Mutating an antibody Fv against a BON domain protein

The target was a BON domain-containing protein from Sphingobacteriaceae.

Target sequence: MGLFDQVNKAVVNQQQQNNYGDVLKKAGINIPNLWVQDVDGTLTIAGTVPDMQTAEKAVAALKSQPGVVNVFNLLEMEDLTSKNIKMKVITQSSNLNIRKGPGTDYEIVGKAKHESQVQLIKKMYNDWYYVRTEDGVEGFSSANYLQGI

Starting Fv, with each chain numbered sequentially: VH: EVQLVESGPALVKPTQTLTLTCSFSGFSLTRIFATVSWIRQPPGKALEWLALIMNLPFEEYITYSSSLKTRLTISKDTSKSQVVLTMTNMDPVDTATYYCARSKINFAENKWAIDLWGRGTLVTVSS VL: QPVLTQPPSASGTPGQRVTISCSGSSSNIDSLGVSWYQQVPGTAPKLLIYGNDERPSGVPDRFSGSKSATSASLAISGLQSEDEADYYCAALDSSGSLRVVFGGGTKLTVL

Backbone model:
Amino acid sequence: MGLFDQVNKAVVNQQQQNNYGDVLKKAGINIPNLWVQDVDGTLTIAGTVPDMQTAEKAVAALKSQPGVVNVFNLLEMEDLTSKNIKMKVITQSSNLNIRKGPGTDYEIVGKAKHESQVQLIKKMYNDWYYVRTEDGVEGFSSANYLQGI
Amino acid sequence: EVQLVESGPALVKPTQTLTLTCSFSGFSLTRIFATVSWIRQPPGKALEWLALIMNLPFEEYITYSSSLKTRLTISKDTSKSQVVLTMTNMDPVDTATYYCARSKINFAENKWAIDLWGRGTLVTVSS
Amino acid sequence: QPVLTQPPSASGTPGQRVTISCSGSSSNIDSLGVSWYQQVPGTAPKLLIYGNDERPSGVPDRFSGSKSATSASLAISGLQSEDEADYYCAALDSSGSLRVVFGGGTKLTVL
């Protein structure tokens, strides 16, 4: 079950999204493509922010709201494709897992070879990078195993 | 500079499959909720939406015109900066200018718009 | 058979105010906002109004929009000869999968 299985139902839950959108605006935070979903006090926030500080402020503002127990952060930073940034896989000897989502709980969809280069496409809040391998596999990998060239 | 450019055949024979490519630059379809639509316009007639593809964090959201969905397939290739539309079983009534277009959406503010259009490509279906 | 209904034509003289209506249902008009597009013959459409009443940068303030639960309206005040074009309303319909719906278009003539 995906977090966004019911995109068309966003309209049904508009009051919740509008309320949390207003919280962020009052905190001086503008996220043009904002999504906020509240399920029993666990919020999911998604959208594009310019930097990690903005993401941290957004999460903090939501956590301060009544009834919020937890915030699941899917905020991403701006796409870096046009900058053509290459990073080296710096695993000790193994190939680096490329995953469907930004965390170790997500399905492995491919691997980047040890010492190969990947293109950095975007950064996630939680030190996961969306990359494209030399073999054309796209997905998420831990930033801990990537080094800027 | 942000732009979209449609490409494909100018002439297609009845029953053939049309493949149109939307090449884009200056923006990315890996950004969450990034959306591209295909829209057509027969000569002298109204705009008709065909399909959209919207980026989600871990998947794509795809919808089609209900009357044409059995004939349409939309896909994207982010490594080539392209969105592709395939339309099967072409007929002379499908003669139209075909546009690709980008949408922006904010679910929290109820704001959606098609903010960028390609120049369009005329496809004539004739024997 | 457009989901949104517009008058097929409208006209006015320079300096007048003209309105163009767009009738639909709550599942589209009252969903993620109504947008309006201007199309000069032989060119691609361009965004004129989004979010029911907001203008993108570069659109003169004589263009304005409004809506109710099932309809929307574009108003053009201080009509000018260059306003002669086709005008389309659009929205996302949320009654099922999200789909874009357009009006049938209105040809505006400046007399």
């Amino acid at each position: 079950m995906g977090l966004f299985d019911q995109v068309n139902k966003a309209v049904v839950n508009q009051q919740q999204q509008n309320n949390y959108g207003d919280v962020l605006k009052k905190a001086g935070i503008n996220i043009p493509n904002l999504w906020v979903q509240d399920v029993d006090g666990t919020l999911t926030i998604a959208g594009t922010v310019p930097d990690m500080q903005t993401a941290e402020k957004a999460v903090a503002a939501l956590k301060s709201q009544p009834g919020v127990v937890n915030v699941f952060n899917l905020l991403e930073m701006e796409d870096l494709t046009s900058k053509n940034i290459k990073m080296k896989v710096i695993t000790q000897s193994s190939n680096l897992n490329i995953r469907k989502g930004p965390g170790t709980d997500y399905e492995i969809v491919g691997k980047a070879k040890h010492e190969s280069q990947v293109q950095l496409i975007k950064k996630m809040y939680n030190d996961w990078y969306y990359v494209r391998t030399e073999d054309g596999v796209e997905g998420f990998s831990s930033a801990n195993y990537l080094q800027g060239i | 500079e942000v732009q979209l450019v449609e490409s494909g055949p100018a002439l297609v024979k009845p029953t053939q499959t049309l493949t149109l490519t939307c090449s884009f630059s200056g923006f990315s379809l890996t950004r969450i909720f990034a959306t591209v639509s295909w829209i057509r316009q027969p000569p002298g007639k109204a705009l008709e939406w065909l399909a959209l593809i919207m980026n989600l964090p871990f998947e794509e959201y795809i919808t089609y015109s209900s009357s044409l969905k059995t004939r349409l397939t939309i896909s994207k290739d982010t490594s080539k900066s392209q969105v592709v539309l395939t339309m099967t079983n072409m007929d002379p009534v499908d003669t139209a200018t075909y546009y690709c277009a980008r949408s922006k959406i904010n679910f929290a503010e109820n704001k959606w718009a098609i903010d960028l259009w390609g120049r369009g490509t005329l496809v004539t279906v004739s024997s | 058979q457009p989901v949104l209904t517009q008058p097929p034509s409208a006209s006015g003289t320079p300096g007048q105010r003209v309105t163009i209506s767009c009738s639909g249902s709550s599942s589209n008009i009252d969903s993620l906002g109504v947008s309006w597009y201007q199309q000069v013959p032989g060119t691609a459409p361009k965004l004129l109004i989004y979010g029911n009443d907001e203008r993108p940068s570069g659109v003169p303030d004589r263009f304005s929009g409004s809506k109710s639960a099932t309809s929307a309206s574009l108003a053009i005040s201080g009509l000018q000869s260059e306003d002669e074009a086709d005008y389309y309303c659009a929205a996302l319909d949320s009654s099922g999968s999200l789909r874009v719906v357009f009006g049938g278009g209105t040809k505006l003539t400046v007399l």

All structures and changes in binding were computational predictions, and none was checked by measurement.

The first mutant combined H:N106S and L:G96A (H: and L: mark the heavy and light chains; unprefixed residues belong to the target). H:N106, in CDR-H3, had hydrogen-bonded to the backbone of P32, and the backbone of L:G96, in CDR-L3, to N8. Predicted affinity was higher. Serine only grazed P32, alanine kept the N8 bond, and H:F107 reached Q17, perhaps because the loop had more room. Both mutations entered the parent sequence.

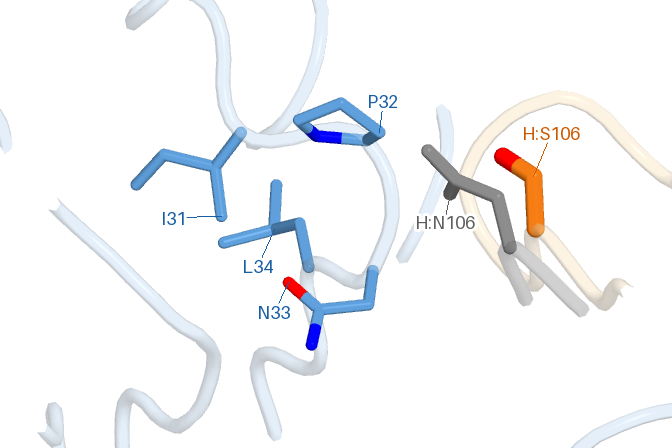
H:N106S beside target P32 and N33, with the old side chain gray, the new one orange and target residues blue. Each close-up shows one of several predicted models, with close polar atoms joined by dashes; the description keeps to bonds found in a majority of the models.

Next came H:R31G and H:F33P in CDR-H1, with H:Y61F in CDR-H2. H:R31 had formed a salt bridge with E78 and a hydrogen bond to T48, H:F33 had rested against N33 and W35, and H:Y61 against V7. The mutant was predicted to bind far more weakly, and no reliable complex emerged. Losing both a charge pair and an aromatic contact was a plausible cause.

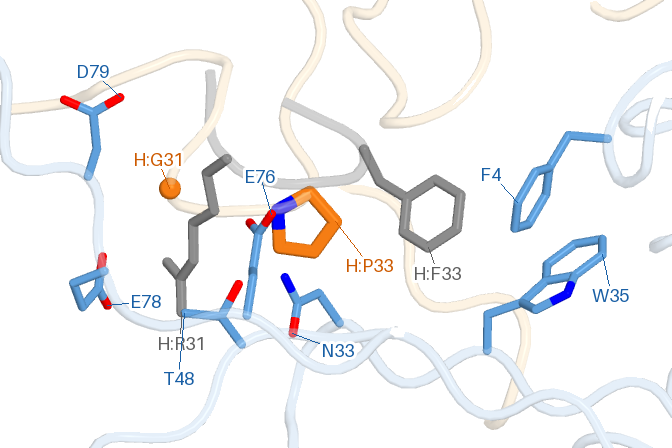
H:R31G and H:F33P overlaid on the parent pose, near target W35, T48 and E78.

H:F58I altered a CDR-H2 ring that lay against L74, G101, P102, Y106 and F140. Predicted affinity was lower. Isoleucine met this patch only loosely, and despite new contacts elsewhere, the backbone bond from H:I32 to N33 was lost. In this background, the smaller side chain seemed to fill the site less well.

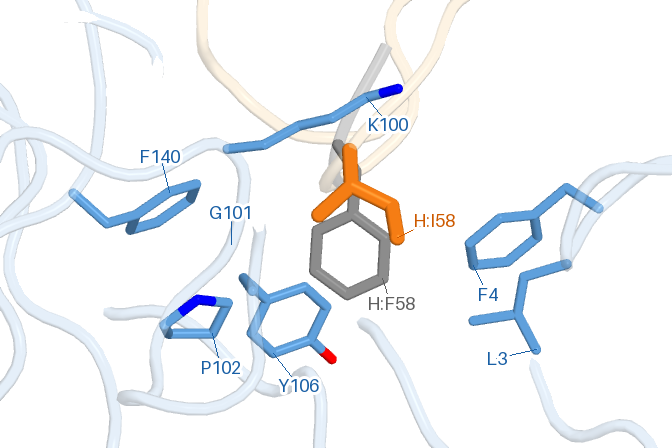
H:F58I among target G101, P102, Y106 and F140.

L:S94D replaced a CDR-L3 serine that touched V11. This mutant was predicted to bind more weakly. Aspartate merely brushed V12, and L:L98 lost contact with N8. A carboxylate was probably a poor neighbor for the valines of this helical region.

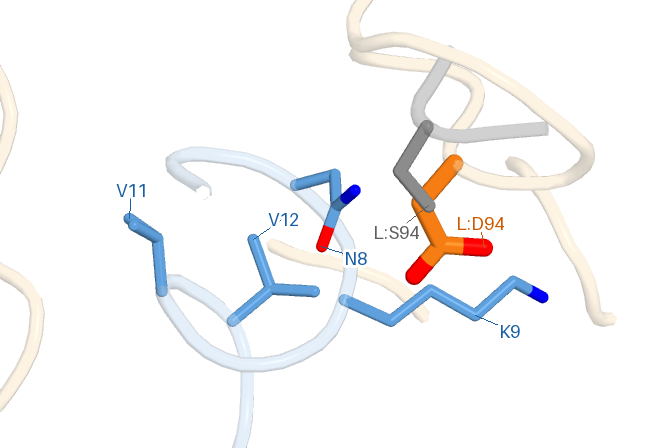
L:S94D beside target V11 and V12.

H:R31K, H:F107T and L:A96S were made together. H:R31 had engaged T48 and E78, H:F107 had contacted V7, A10, Q17 and W35, and the L:A96 backbone had bonded to N8. Predicted affinity fell sharply, and the Fv could not be placed with confidence. Threonine could hardly cover the same surface as a phenyl ring, although its share of the loss was unknown.

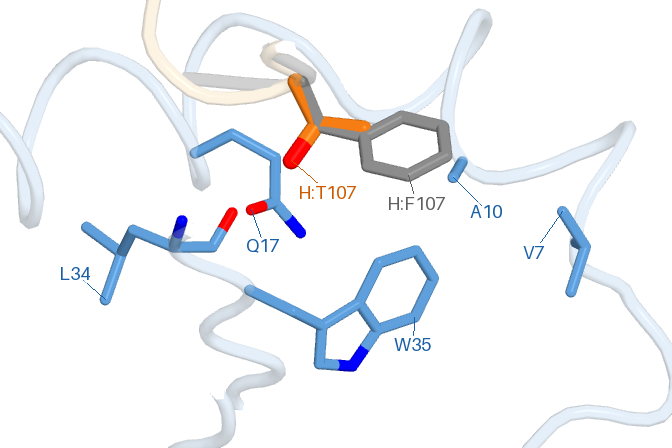
H:F107T overlaid on the parent pose, near target V7, A10, Q17 and W35.

H:R31K was then made alone, at the arginine that bonded to T48 and E78. Predicted affinity was lower, though less so than in the triple mutant. Lysine still touched T48 but formed neither the hydrogen bond nor the salt bridge. The reach and geometry of the guanidinium group evidently mattered beyond its charge.

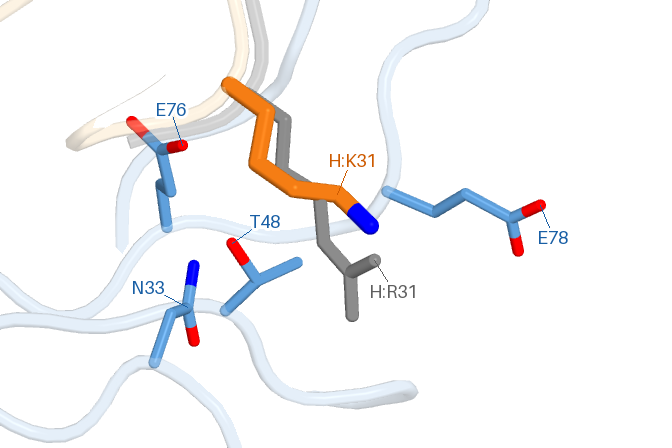
H:R31K near target T48 and E78.

H:I32E changed a CDR-H1 residue that lay against G47 and E76 and made backbone hydrogen bonds to N33 and E76. The mutant was predicted to bind much more weakly, with no dependable binding mode. Confining a negative charge beside E76 was a likely reason.

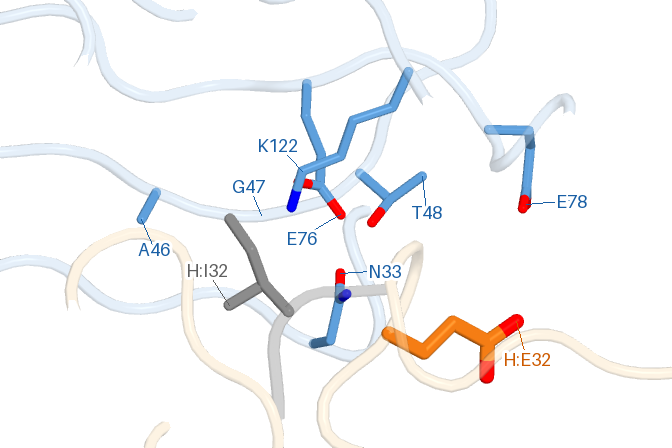
H:I32E overlaid on the parent pose, near target G47 and E76.

H:I32V shortened the same isoleucine, beside G47 and E76, by one carbon. Predicted affinity was higher. Valine preserved the contacts, while H:F33 reached A46, H:P57 reached L74 and framework H:T78 bonded to R132. The smaller side chain may have let the loop settle closer. H:V32 joined the parent sequence.

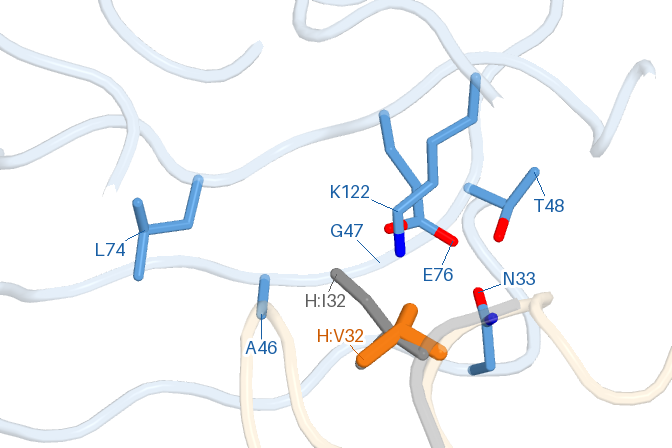
H:I32V among target N33, G47 and E76.

H:F58I was next combined with H:N110G in CDR-H3 and L:S31V in CDR-L1. H:F58 had covered the patch around Y106 and F140, H:N110 had touched Q14 and bonded to N18, and the L:S31 backbone had bonded to Q14. The mutant was predicted to bind more tightly. H:I58 now sat against G101, P102, Y106 and F140. The glycine and valine made little contact, but backbone hydrogen bonds appeared from H:F107 to Q14 and from H:A108 to Q14 and N18. Glycine may have freed CDR-H3 to approach the helix. H:F58I had been unfavorable alone in an earlier parent, so its effect might have depended on context or been outweighed by the others. All three mutations were carried forward.

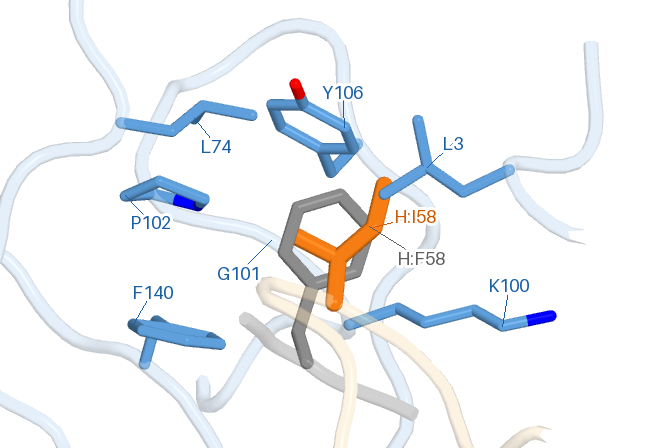
H:F58I beside target G101, P102, Y106 and F140.

H:Y61F was paired with H:F107M. H:Y61 had only skimmed N8, whereas H:F107 had contacted V11, Q17 and W35 and bonded through its backbone to Q14. Predicted affinity was much lower. H:F61 touched V7 and methionine retained the old partners, but H:A108 lost its bonds to Q14 and N18. A rigid ring at H:107 may have braced the loop, although the missing tyrosine hydroxyl could also have mattered.

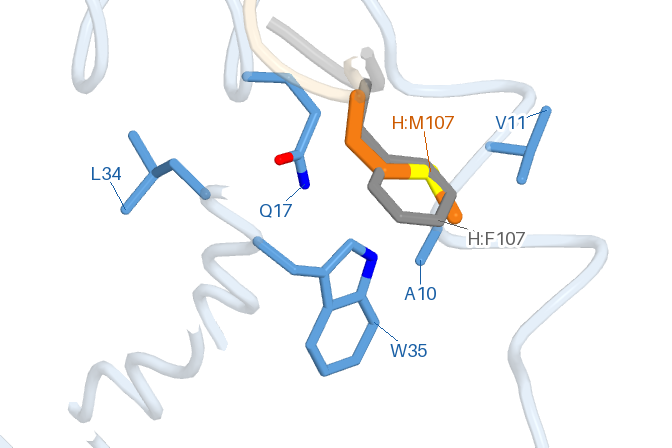
H:F107M near target V11, Q17 and W35.

H:V32A trimmed the valine that touched G47 and E76. Predicted affinity was essentially unchanged. Alanine gave up that packing but kept the backbone bonds to N33 and E76, suggesting that these counted for more than side-chain bulk. The parent sequence kept valine.

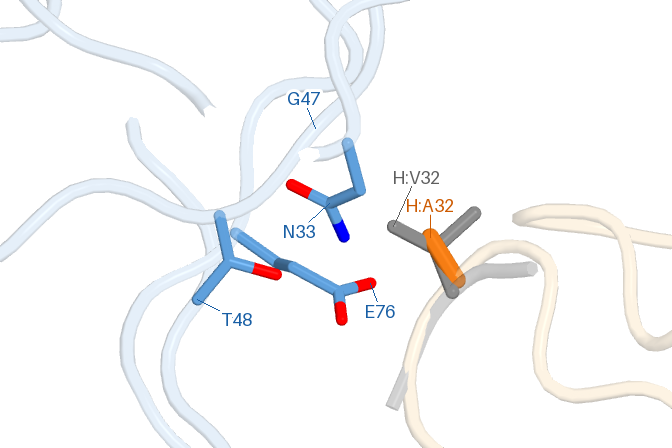
H:V32A near target N33, G47 and E76.

H:V32I and H:F33A changed neighbors that had rested against G47 and E76, and against W35 and A46, respectively. The mutant was predicted to bind far more weakly. The Fv shifted, alanine scarcely reached N33, and the backbone bonds from H:32 to E76 and from CDR-H3 to Q14 and N18 disappeared. Isoleucine had been only moderately less favorable than valine before, so removing the ring probably contributed.

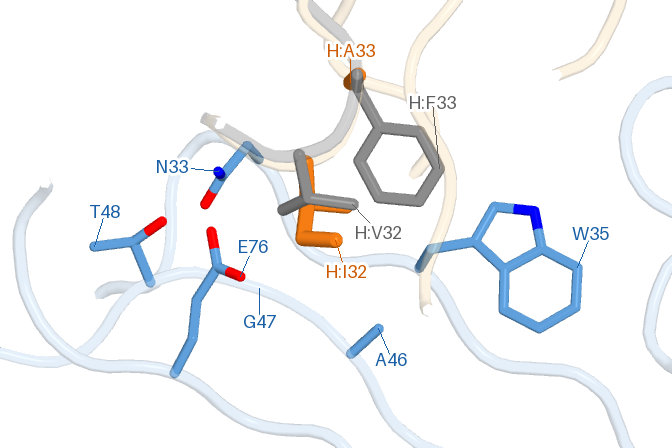
H:V32I and H:F33A near target W35, A46, G47 and E76.

In the H:F33N and H:S106P mutant, the original phenylalanine had contacted W35 and A46, and the serine had lain at the edge of P32. Predicted affinity dropped steeply, and the model found no convincing orientation. Asparagine offered little nonpolar surface to W35, and proline may also have distorted CDR-H3.

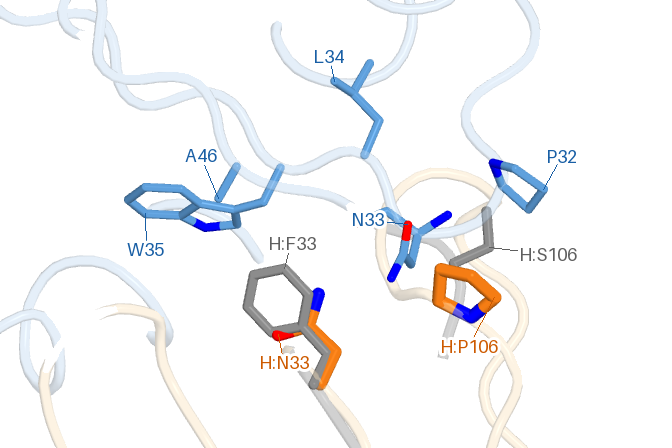
H:F33N and H:S106P overlaid on the parent pose, near target P32, W35 and A46.

H:T30Q, H:V32N and H:I58T followed. H:T30, in CDR-H1, had bonded to D79, touched I121 and made a backbone bond to K122. H:V32 had adjoined G47 and E76, and H:I58 the Y106 patch. Predicted affinity was far lower. The Fv bound in another orientation, with H:Q30 lacking a steady partner, H:N32 grazing W35 and H:T58 against N33 and W35. Lengthening one anchor while making two others polar probably undermined the original fit.

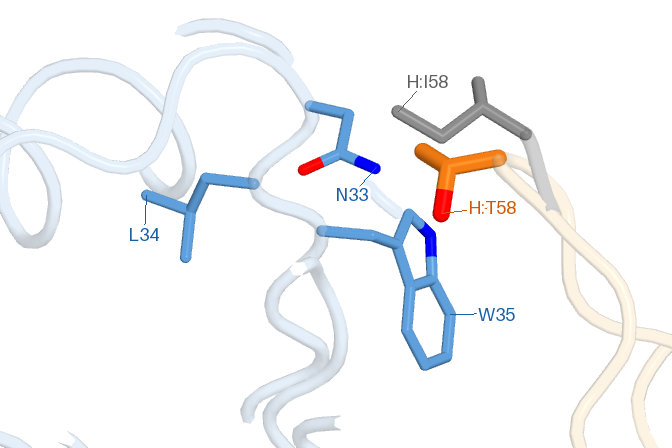
H:I58T near target N33 and W35, with the parent overlaid on the mutant's pose.

Another mutant carried H:R31H, H:F33G and H:I58V, at residues that had engaged T48 and E78, W35 and A46, and the Y106 patch, respectively. It was predicted to bind much more weakly, and its placement was uncertain. Each replacement was smaller and histidine is mostly uncharged, so several contacts may have weakened at once.

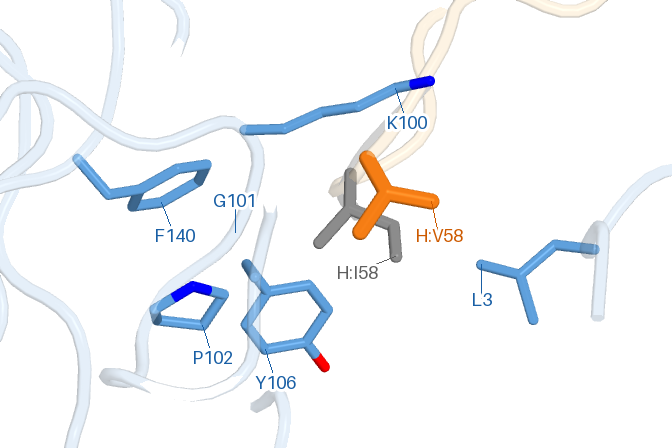
H:I58V overlaid on the parent pose, near target P102, Y106 and F140.

H:L56Q exchanged a CDR-H2 leucine that touched V7. Predicted affinity was far lower, and no trustworthy complex was obtained. An amide probably suited this nonpolar spot poorly, though that contact alone hardly explained so large a loss.

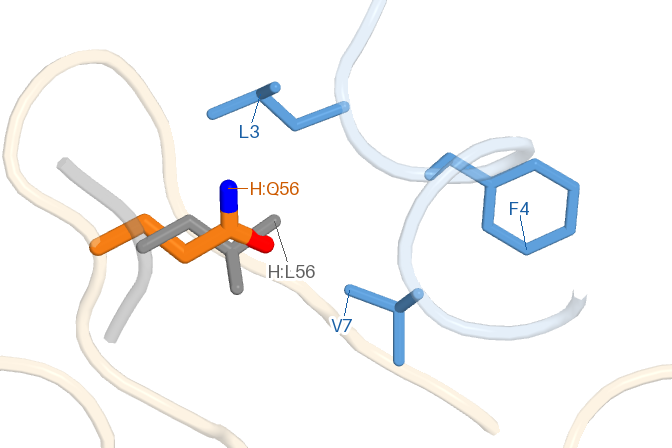
H:L56Q overlaid on the parent pose, near target L3, F4 and V7.

The best design carried H:I32V, H:F58I, H:N106S, H:N110G, L:S31V and L:G96A. It was predicted to bind far more tightly than the starting Fv, with moderate confidence in the modelled interface.

Final sequence: VH: EVQLVESGPALVKPTQTLTLTCSFSGFSLTRVFATVSWIRQPPGKALEWLALIMNLPIEEYITYSSSLKTRLTISKDTSKSQVVLTMTNMDPVDTATYYCARSKISFAEGKWAIDLWGRGTLVTVSS VL: QPVLTQPPSASGTPGQRVTISCSGSSSNIDVLGVSWYQQVPGTAPKLLIYGNDERPSGVPDRFSGSKSATSASLAISGLQSEDEADYYCAALDSSASLRVVFGGGTKLTVL

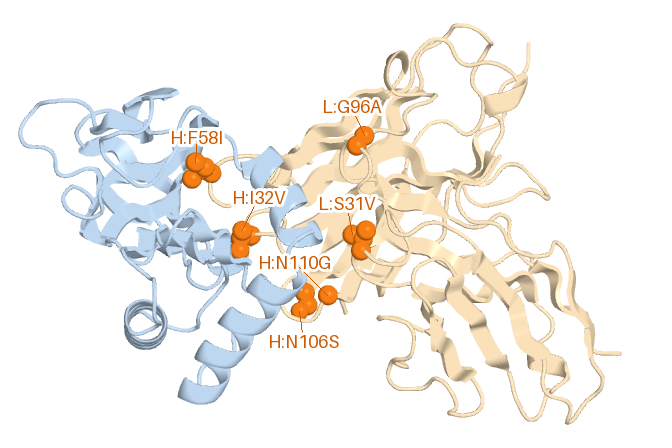
The final complex, with the target pale blue, the Fv pale orange and the mutated side chains as orange spheres.

Overall, the predictions favored arginine at H:31 for T48 and E78, a small nonpolar residue at H:32 with its backbone bonded to N33 and E76, and leucine at H:56 against V7. H:58 was best kept hydrophobic against Y106 and F140, with isoleucine favored only alongside other mutations. Mutants that also changed other sites supported keeping phenylalanine at H:33 and H:107, both against W35, and threonine at H:30 for D79. Small residues at H:106 and H:110 accompanied gains in predicted affinity, the latter along with CDR-H3 backbone bonds to Q14 and N18. The predictions argued against acidic residues at H:32 or L:94, lysine at H:31, glutamine at H:56, and loss of the aromatic rings beside W35.